User: A tryptophan sits at the heart of a mostly helical site on my target, an amidohydrolase from Planctomycetota. What does a minibinder need there?

Target: MLRMTPTELMHAVDTQLAHVWMVRAFVKHSDEAAEDEELAEVHRELYDYMLALGGPLKEGQADEYLKLARKKLRKLQQAAEQFARIQPEISQHTNFIMAVASLRTAVAEISRLLAGSE

Starting binder: MTLEEAVIKASVIFLGAQMGLIKNHDEGLKEFKEAGDFILKKYEDEPEKYDAGEFYLFKRYWPKFVEAYIALAKEQEANQ

In silico complex, binder last:
Amino acid sequence: MLRMTPTELMHAVDTQLAHVWMVRAFVKHSDEAAEDEELAEVHRELYDYMLALGGPLKEGQADEYLKLARKKLRKLQQAAEQFARIQPEISQHTNFIMAVASLRTAVAEISRLLAGSE
Amino acid sequence: MTLEEAVIKASVIFLGAQMGLIKNHDEGLKEFKEAGDFILKKYEDEPEKYDAGEFYLFKRYWPKFVEAYIALAKEQEANQ
């Protein structure tokens, strides 16, 4: 059986969240986010997702971590979709294009990991 | 340099590495880590100025992001 244990799955998801965190940090401190409420909503949604998982992660409660990660997954997906949708209107800079791609890739992998957990 | 500038610097370095734009990964990693050290020092020295949640997330994810950079650099060097 090559299925991940809950603890292994929690760490795999949280490794992908490092990329989500960096994208959030980039967006949060950008001049563009200061001027655009839709972009500001994106980085708030990313922040909320990651912060909600902090308690279970700290206490090593993999089942609780995964339960919350699945419960909130749709909002994370919607944030990534929103970022991709608005990005051409916000900035054509390579940094934004790559930030969108990085977020989409990380969220797709998180989705795959969480969908395959049974 | 401000905390905001250091965060942007770190993110731009990583995004540049992802695009294959970094000519010298040793220098890139050094600058990446220096930016992270600056951010950490700002949070530690001025904890009431900054959001506690953001400091928590930085402490949680920065080490993993450094590992991601190193892995990315090795991968790109192997592909020449």

Reply: That tryptophan is the target's Trp21. The 80-residue binder surrounds it with aromatic side chains from helix 3, while helix 1 lies across the target's Met22, Phe26, His29 and Met98. All structures and outcomes here are computed predictions, not measurements, and real binding may differ. Each variant is compared with the parent, meaning the best design so far.

User: What does R60T do?

Reply: The binder's Arg60, in helix 3, forms a salt bridge with target Asp14, hydrogen-bonds to the backbone of target Met50 and rests against target Leu57. With threonine, predicted binding is about the same. Thr60 only grazes target Leu57, and binder Tyr61 loses contact with target Met50. The arginine may be dispensable because the binder's Tyr61 and Lys64 also engage Asp14. The starting design remains the parent.

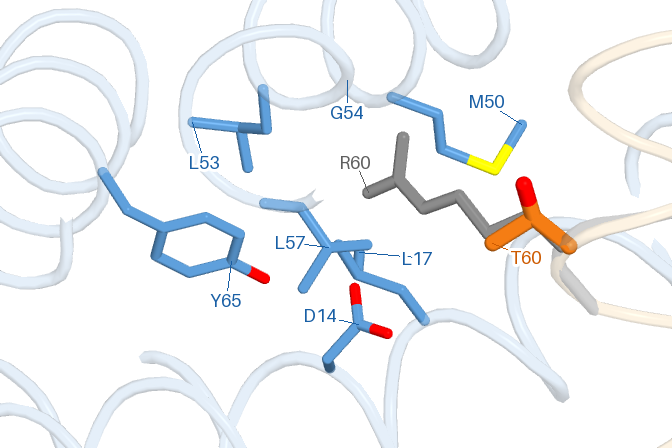
R60T, with the old side chain in gray, the new one in orange and target residues including Asp14, Met50 and Leu57 in blue. In every panel, a dashed line is a polar contact in that particular model; the text counts only contacts that most of the models share.

User: And E4D?

Reply: Glu4, in the binder's helix 1, lies against target His29. Shortening it to aspartate makes predicted binding stronger. Asp4 keeps that contact and adds a hydrogen bond to the histidine, probably because the shorter side chain places its carboxylate better. Elsewhere, binder Val12 meets target Asn95 and binder Lys64 meets target Ala18, while binder Tyr61 leaves target Met50. This variant becomes the parent.

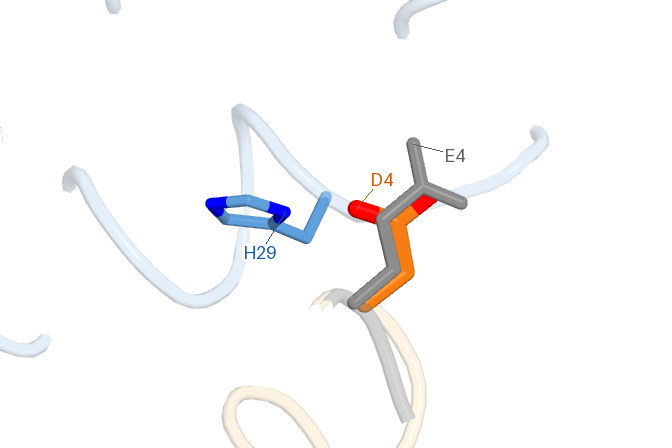
E4D beside target His29.

User: What about D4H at the same position?

Reply: The parent's Asp4 both touches and hydrogen-bonds to target His29. Histidine leaves predicted binding essentially unchanged. His4 preserves both interactions and also bonds to the backbone of His29, which suggests that hydrogen bonding matters more here than negative charge. The additional bond brings no evident benefit, and Asp4 stays.

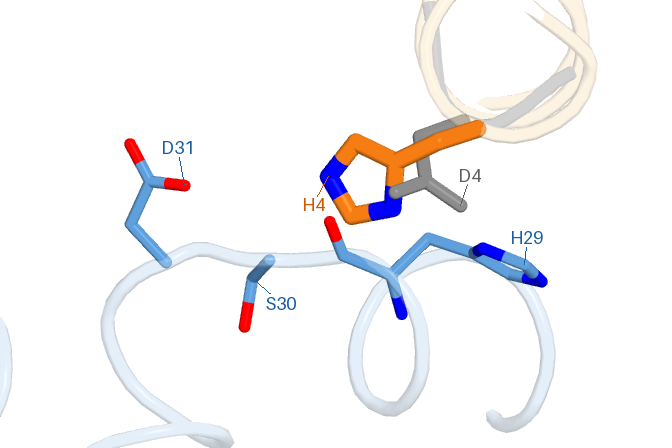
D4H with target His29, Ser30 and Asp31.

User: And D4Y?

Reply: This again replaces the aspartate bonded to target His29. Predicted binding is weaker. The binder's Tyr4 still leans on the histidine but makes no hydrogen bond, much like the original glutamate. A compact polar side chain seems best able to bond at this distance, so the parent keeps Asp4.

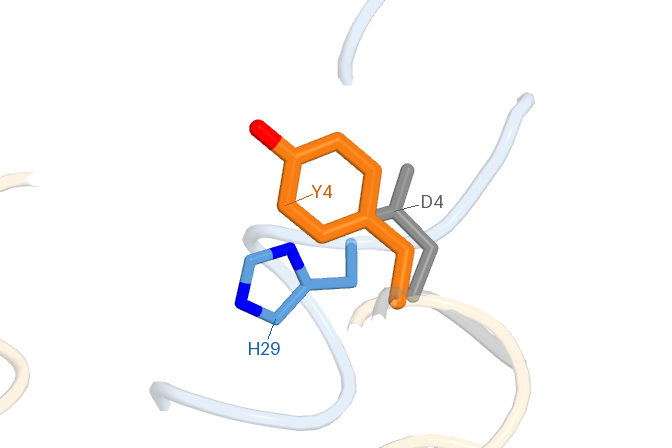
D4Y next to target His29.

User: How does Y61T fare?

Reply: The binder's Tyr61, in helix 3, nestles among the target's Asp14, Leu17, Ala18 and Trp21, and hydrogen-bonds to Asp14. The variant is predicted to bind much more weakly. Thr61 reaches only Ala18, and other contacts disappear too, including that of binder Trp62 with target Trp21. Threonine has a hydroxyl, but is probably too short to fill the space or carry that group to Asp14. Tyr61 is retained.

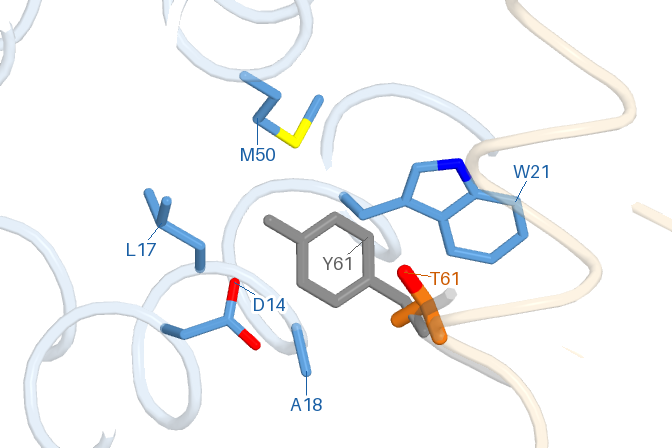
Y61T among target Asp14, Leu17, Ala18, Trp21 and Met50.

User: What happens with F58G?

Reply: Phe58, also in the binder's helix 3, sits against target Trp21. Removing its side chain weakens predicted binding. Gly58 hardly reaches the tryptophan, and new contacts along helix 1 do not make up the difference. Lost nonpolar contact is a likely cause, as is glycine's tendency to destabilize a helix. The substitution is not carried forward.

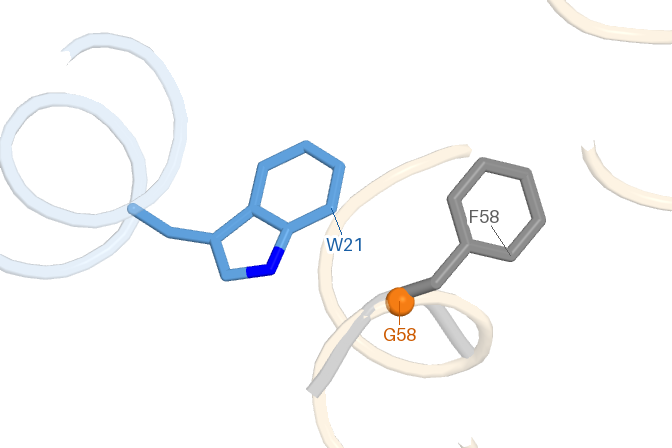
F58G beside target Trp21.

User: What about Y61L?

Reply: Leucine replaces the tyrosine that bonds to target Asp14 and touches target Leu17, Ala18 and Trp21. Predicted binding comes out far weaker. The binder's Leu61 keeps Leu17 and Trp21 but loses Asp14 and Ala18, and binder Trp62 again parts from Trp21. Hydrophobic character alone appears insufficient here, and the parent stands.

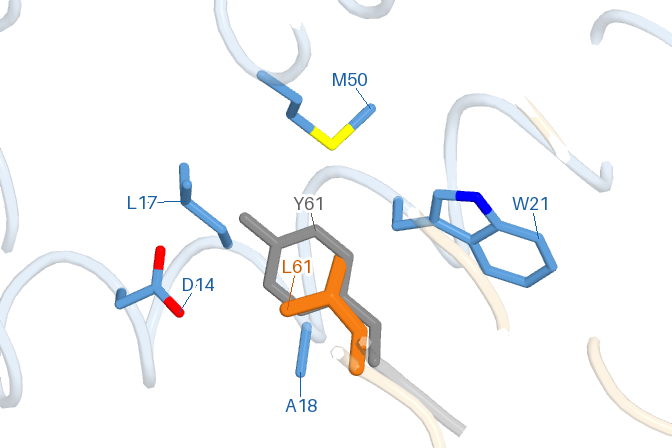
Y61L with target Asp14, Leu17, Ala18, Trp21 and Met50.

User: And Y61I?

Reply: The same tyrosine, spanning from target Asp14 to Trp21, now gives way to isoleucine. This also makes predicted binding much weaker. The binder's Ile61 touches only target Ala18 and Trp21. Threonine, leucine and isoleucine all lose the Asp14 bond, along with the contacts of binder Trp62 and Lys64 with target Trp21 and Ala18, respectively. Tyr61 may therefore help seat its neighbors, although these variants cannot separate the value of its ring from that of its hydroxyl. It stays.

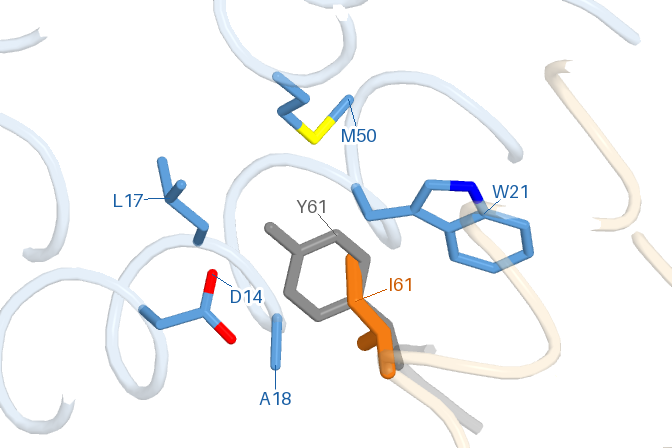
Y61I amid target Asp14, Leu17, Ala18, Trp21 and Met50.

User: What does V12F do?

Reply: In the parent, Val12 of helix 1 touches target Asn95. Phenylalanine gives weaker predicted binding. It touches the same asparagine and nothing else changes, so the contacts do not explain the result. A large ring may simply fit poorly beside this polar residue. Val12 is kept.

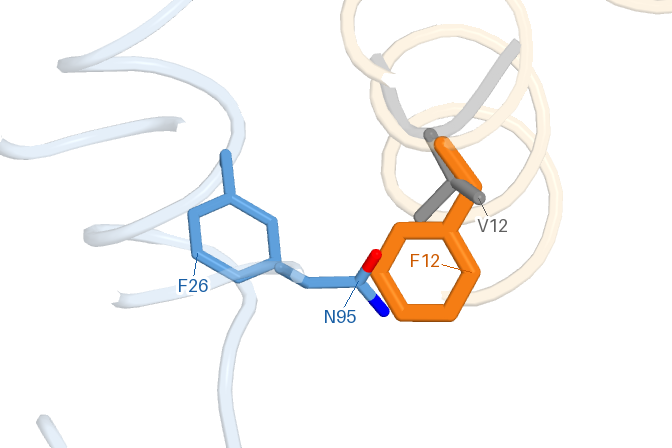
V12F near target Phe26 and Asn95.

User: How about F32R?

Reply: Phe32, in the binder's helix 2, only brushes target Met22. With arginine there, predicted binding is far weaker. Arg32 makes no consistent contact with the target, and the interface shifts elsewhere: for example, binder Phe14 loses target His19 while binder Leu15 gains target Phe26. Phe32 plausibly belongs to the core that supports the binding helices, where a charge would be hard to bury. The parent keeps it.

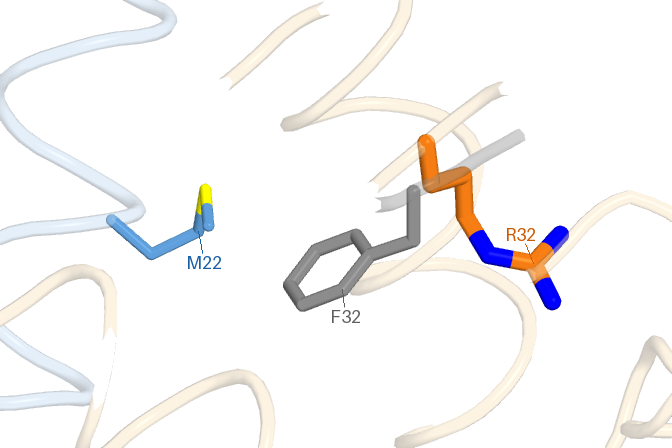
F32R with target Met22.

User: And D51I?

Reply: Asp51, in a binder loop, hydrogen-bonds to target Tyr47. Predicted binding holds about level after the substitution. Ile51 cannot make that side-chain bond and only skims the tyrosine. The bond may be worth little because water can satisfy both partners. With no clear gain, Asp51 remains.

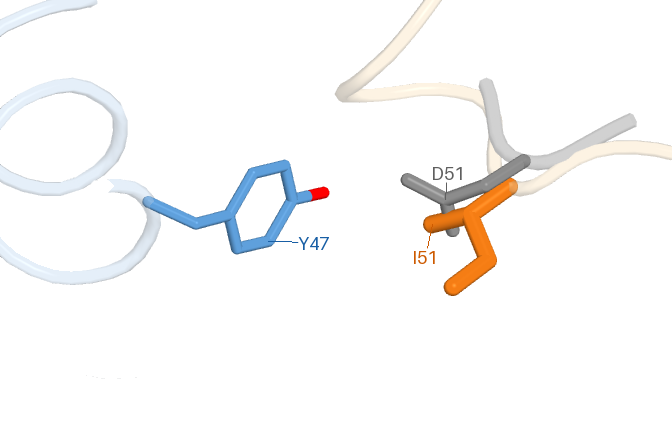
D51I beside target Tyr47.

User: What happens with M19F?

Reply: The binder's Met19, in helix 1, rests on target Met98. Stronger binding is predicted for the variant. Phe19 covers both Met98 and target Ala101, while binder Leu21 also reaches Met98 and binder Val12 gains target Phe26. The broad, rigid ring probably buries this nonpolar patch more fully. The new parent carries E4D+M19F.

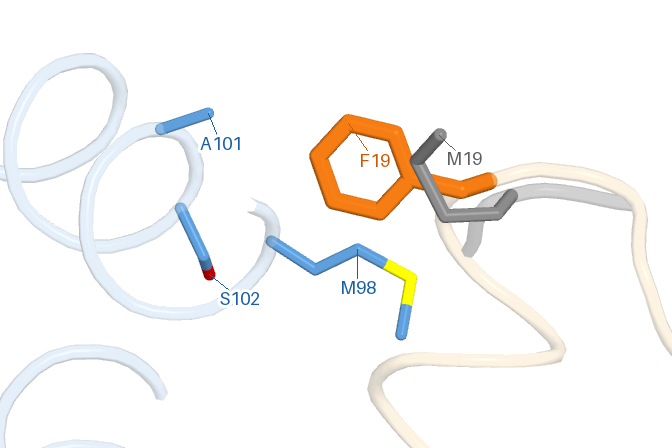
M19F with target Met98, Ala101 and Ser102.

User: What about F19L?

Reply: The parent's Phe19 spans target Met98 and Ala101. Changing it to leucine weakens predicted binding. Leu19 touches only Met98, as methionine did, which supports the idea that reaching across the patch is what helps. Phe19 stays.

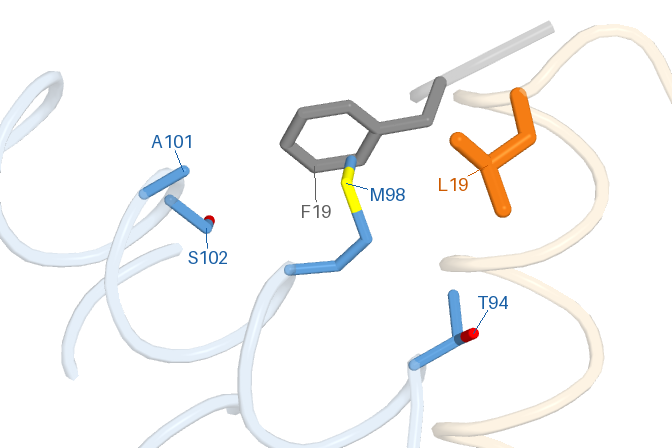
F19L near target Thr94, Met98, Ala101 and Ser102.

User: How does F65V fare?

Reply: The binder's Phe65, in helix 3, presses against target Ala18, Trp21 and Met22. Predicted binding becomes much stronger with valine. Val65 touches the same residues, and hydrogen bonds appear from binder Gln18 to target His19 and from binder Lys64 to target Thr15. Binder Glu54 gives up its packing against target Arg24 and a salt bridge with target Lys28. One reading is that the ring crowds the target helix, whereas valine lets the surfaces settle together. The parent is now E4D+M19F+F65V.

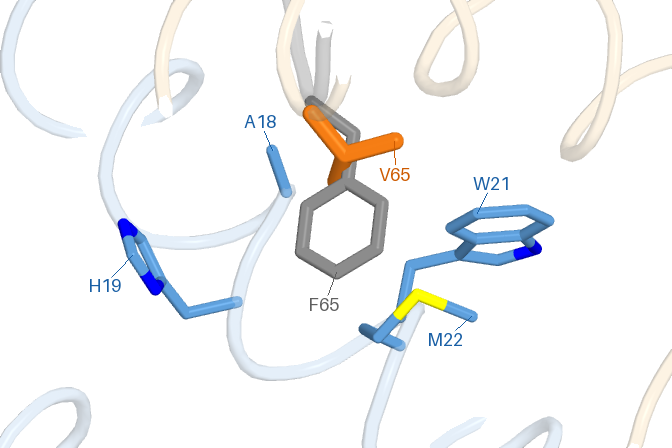
F65V among target Ala18, His19, Trp21 and Met22.

User: And F58V?

Reply: The parent's Phe58 still lies against target Trp21. There is little change in predicted binding. Val58 maintains that contact, although binder Tyr56 loses target Leu51 and binder Lys64 loses its bond to target Thr15. Together with the glycine variant, made on an earlier parent, this suggests the position needs a nonpolar side chain but not necessarily a ring. Phe58 is retained.

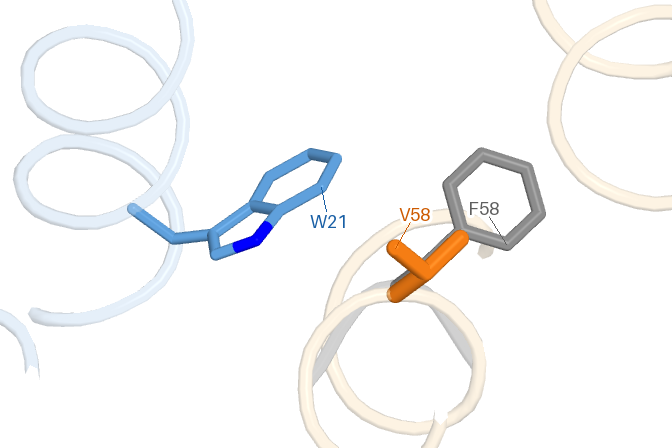
F58V next to target Trp21.

User: What does V7I do?

Reply: Val7, in the binder's helix 1, touches target Ala25 and His29. The variant is predicted to bind about as strongly as the parent. Ile7 meets the same residues, while binder Leu3 loses its contact with His29. The extra carbon apparently finds nothing useful to cover, so Val7 stays.

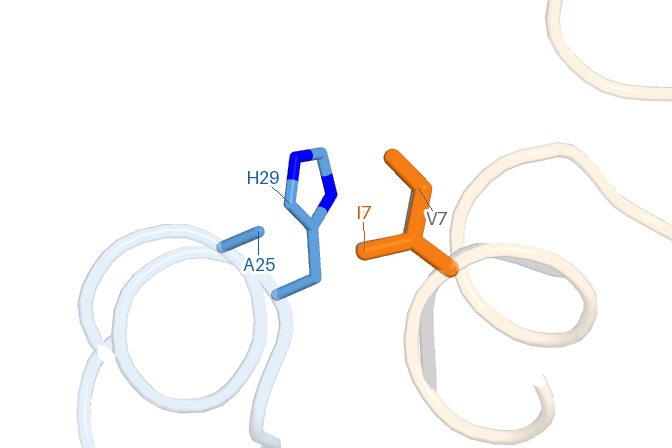
V7I with target Ala25 and His29.

User: Which design is best overall?

Reply: It is E4D+M19F+F65V, with much stronger predicted binding than the start and a confidently modelled interface.

Its sequence is: MTLDEAVIKASVIFLGAQFGLIKNHDEGLKEFKEAGDFILKKYEDEPEKYDAGEFYLFKRYWPKVVEAYIALAKEQEANQ

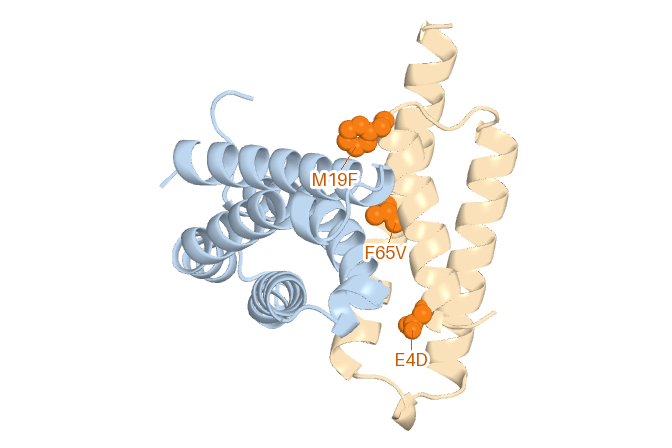
The whole final complex, with the target in pale blue, the binder in pale orange and the side chains of E4D+M19F+F65V as orange spheres.

User: So what does this target want from a binder?

Reply: On the binder's helix 3, the predictions favor tyrosine at position 61, reaching from target Trp21 to Asp14, and a compact valine at 65 against target Ala18, Trp21 and Met22. Binder position 58 should keep nonpolar contact with the tryptophan, through either phenylalanine or valine. On helix 1, they favor aspartate or histidine at 4 to hydrogen-bond with target His29, and phenylalanine at 19 over target Met98 and Ala101. Binder Phe32 is worth keeping, probably as structural support, while binder positions 7, 51 and 60 tolerate the substitutions tried.

In the binder, the predictions argue most strongly against threonine, leucine or isoleucine at 61, arginine at 32 and a bulky phenylalanine at 65. They also disfavor glycine at 58, phenylalanine at 12, glutamate or tyrosine at 4, and methionine or leucine at 19.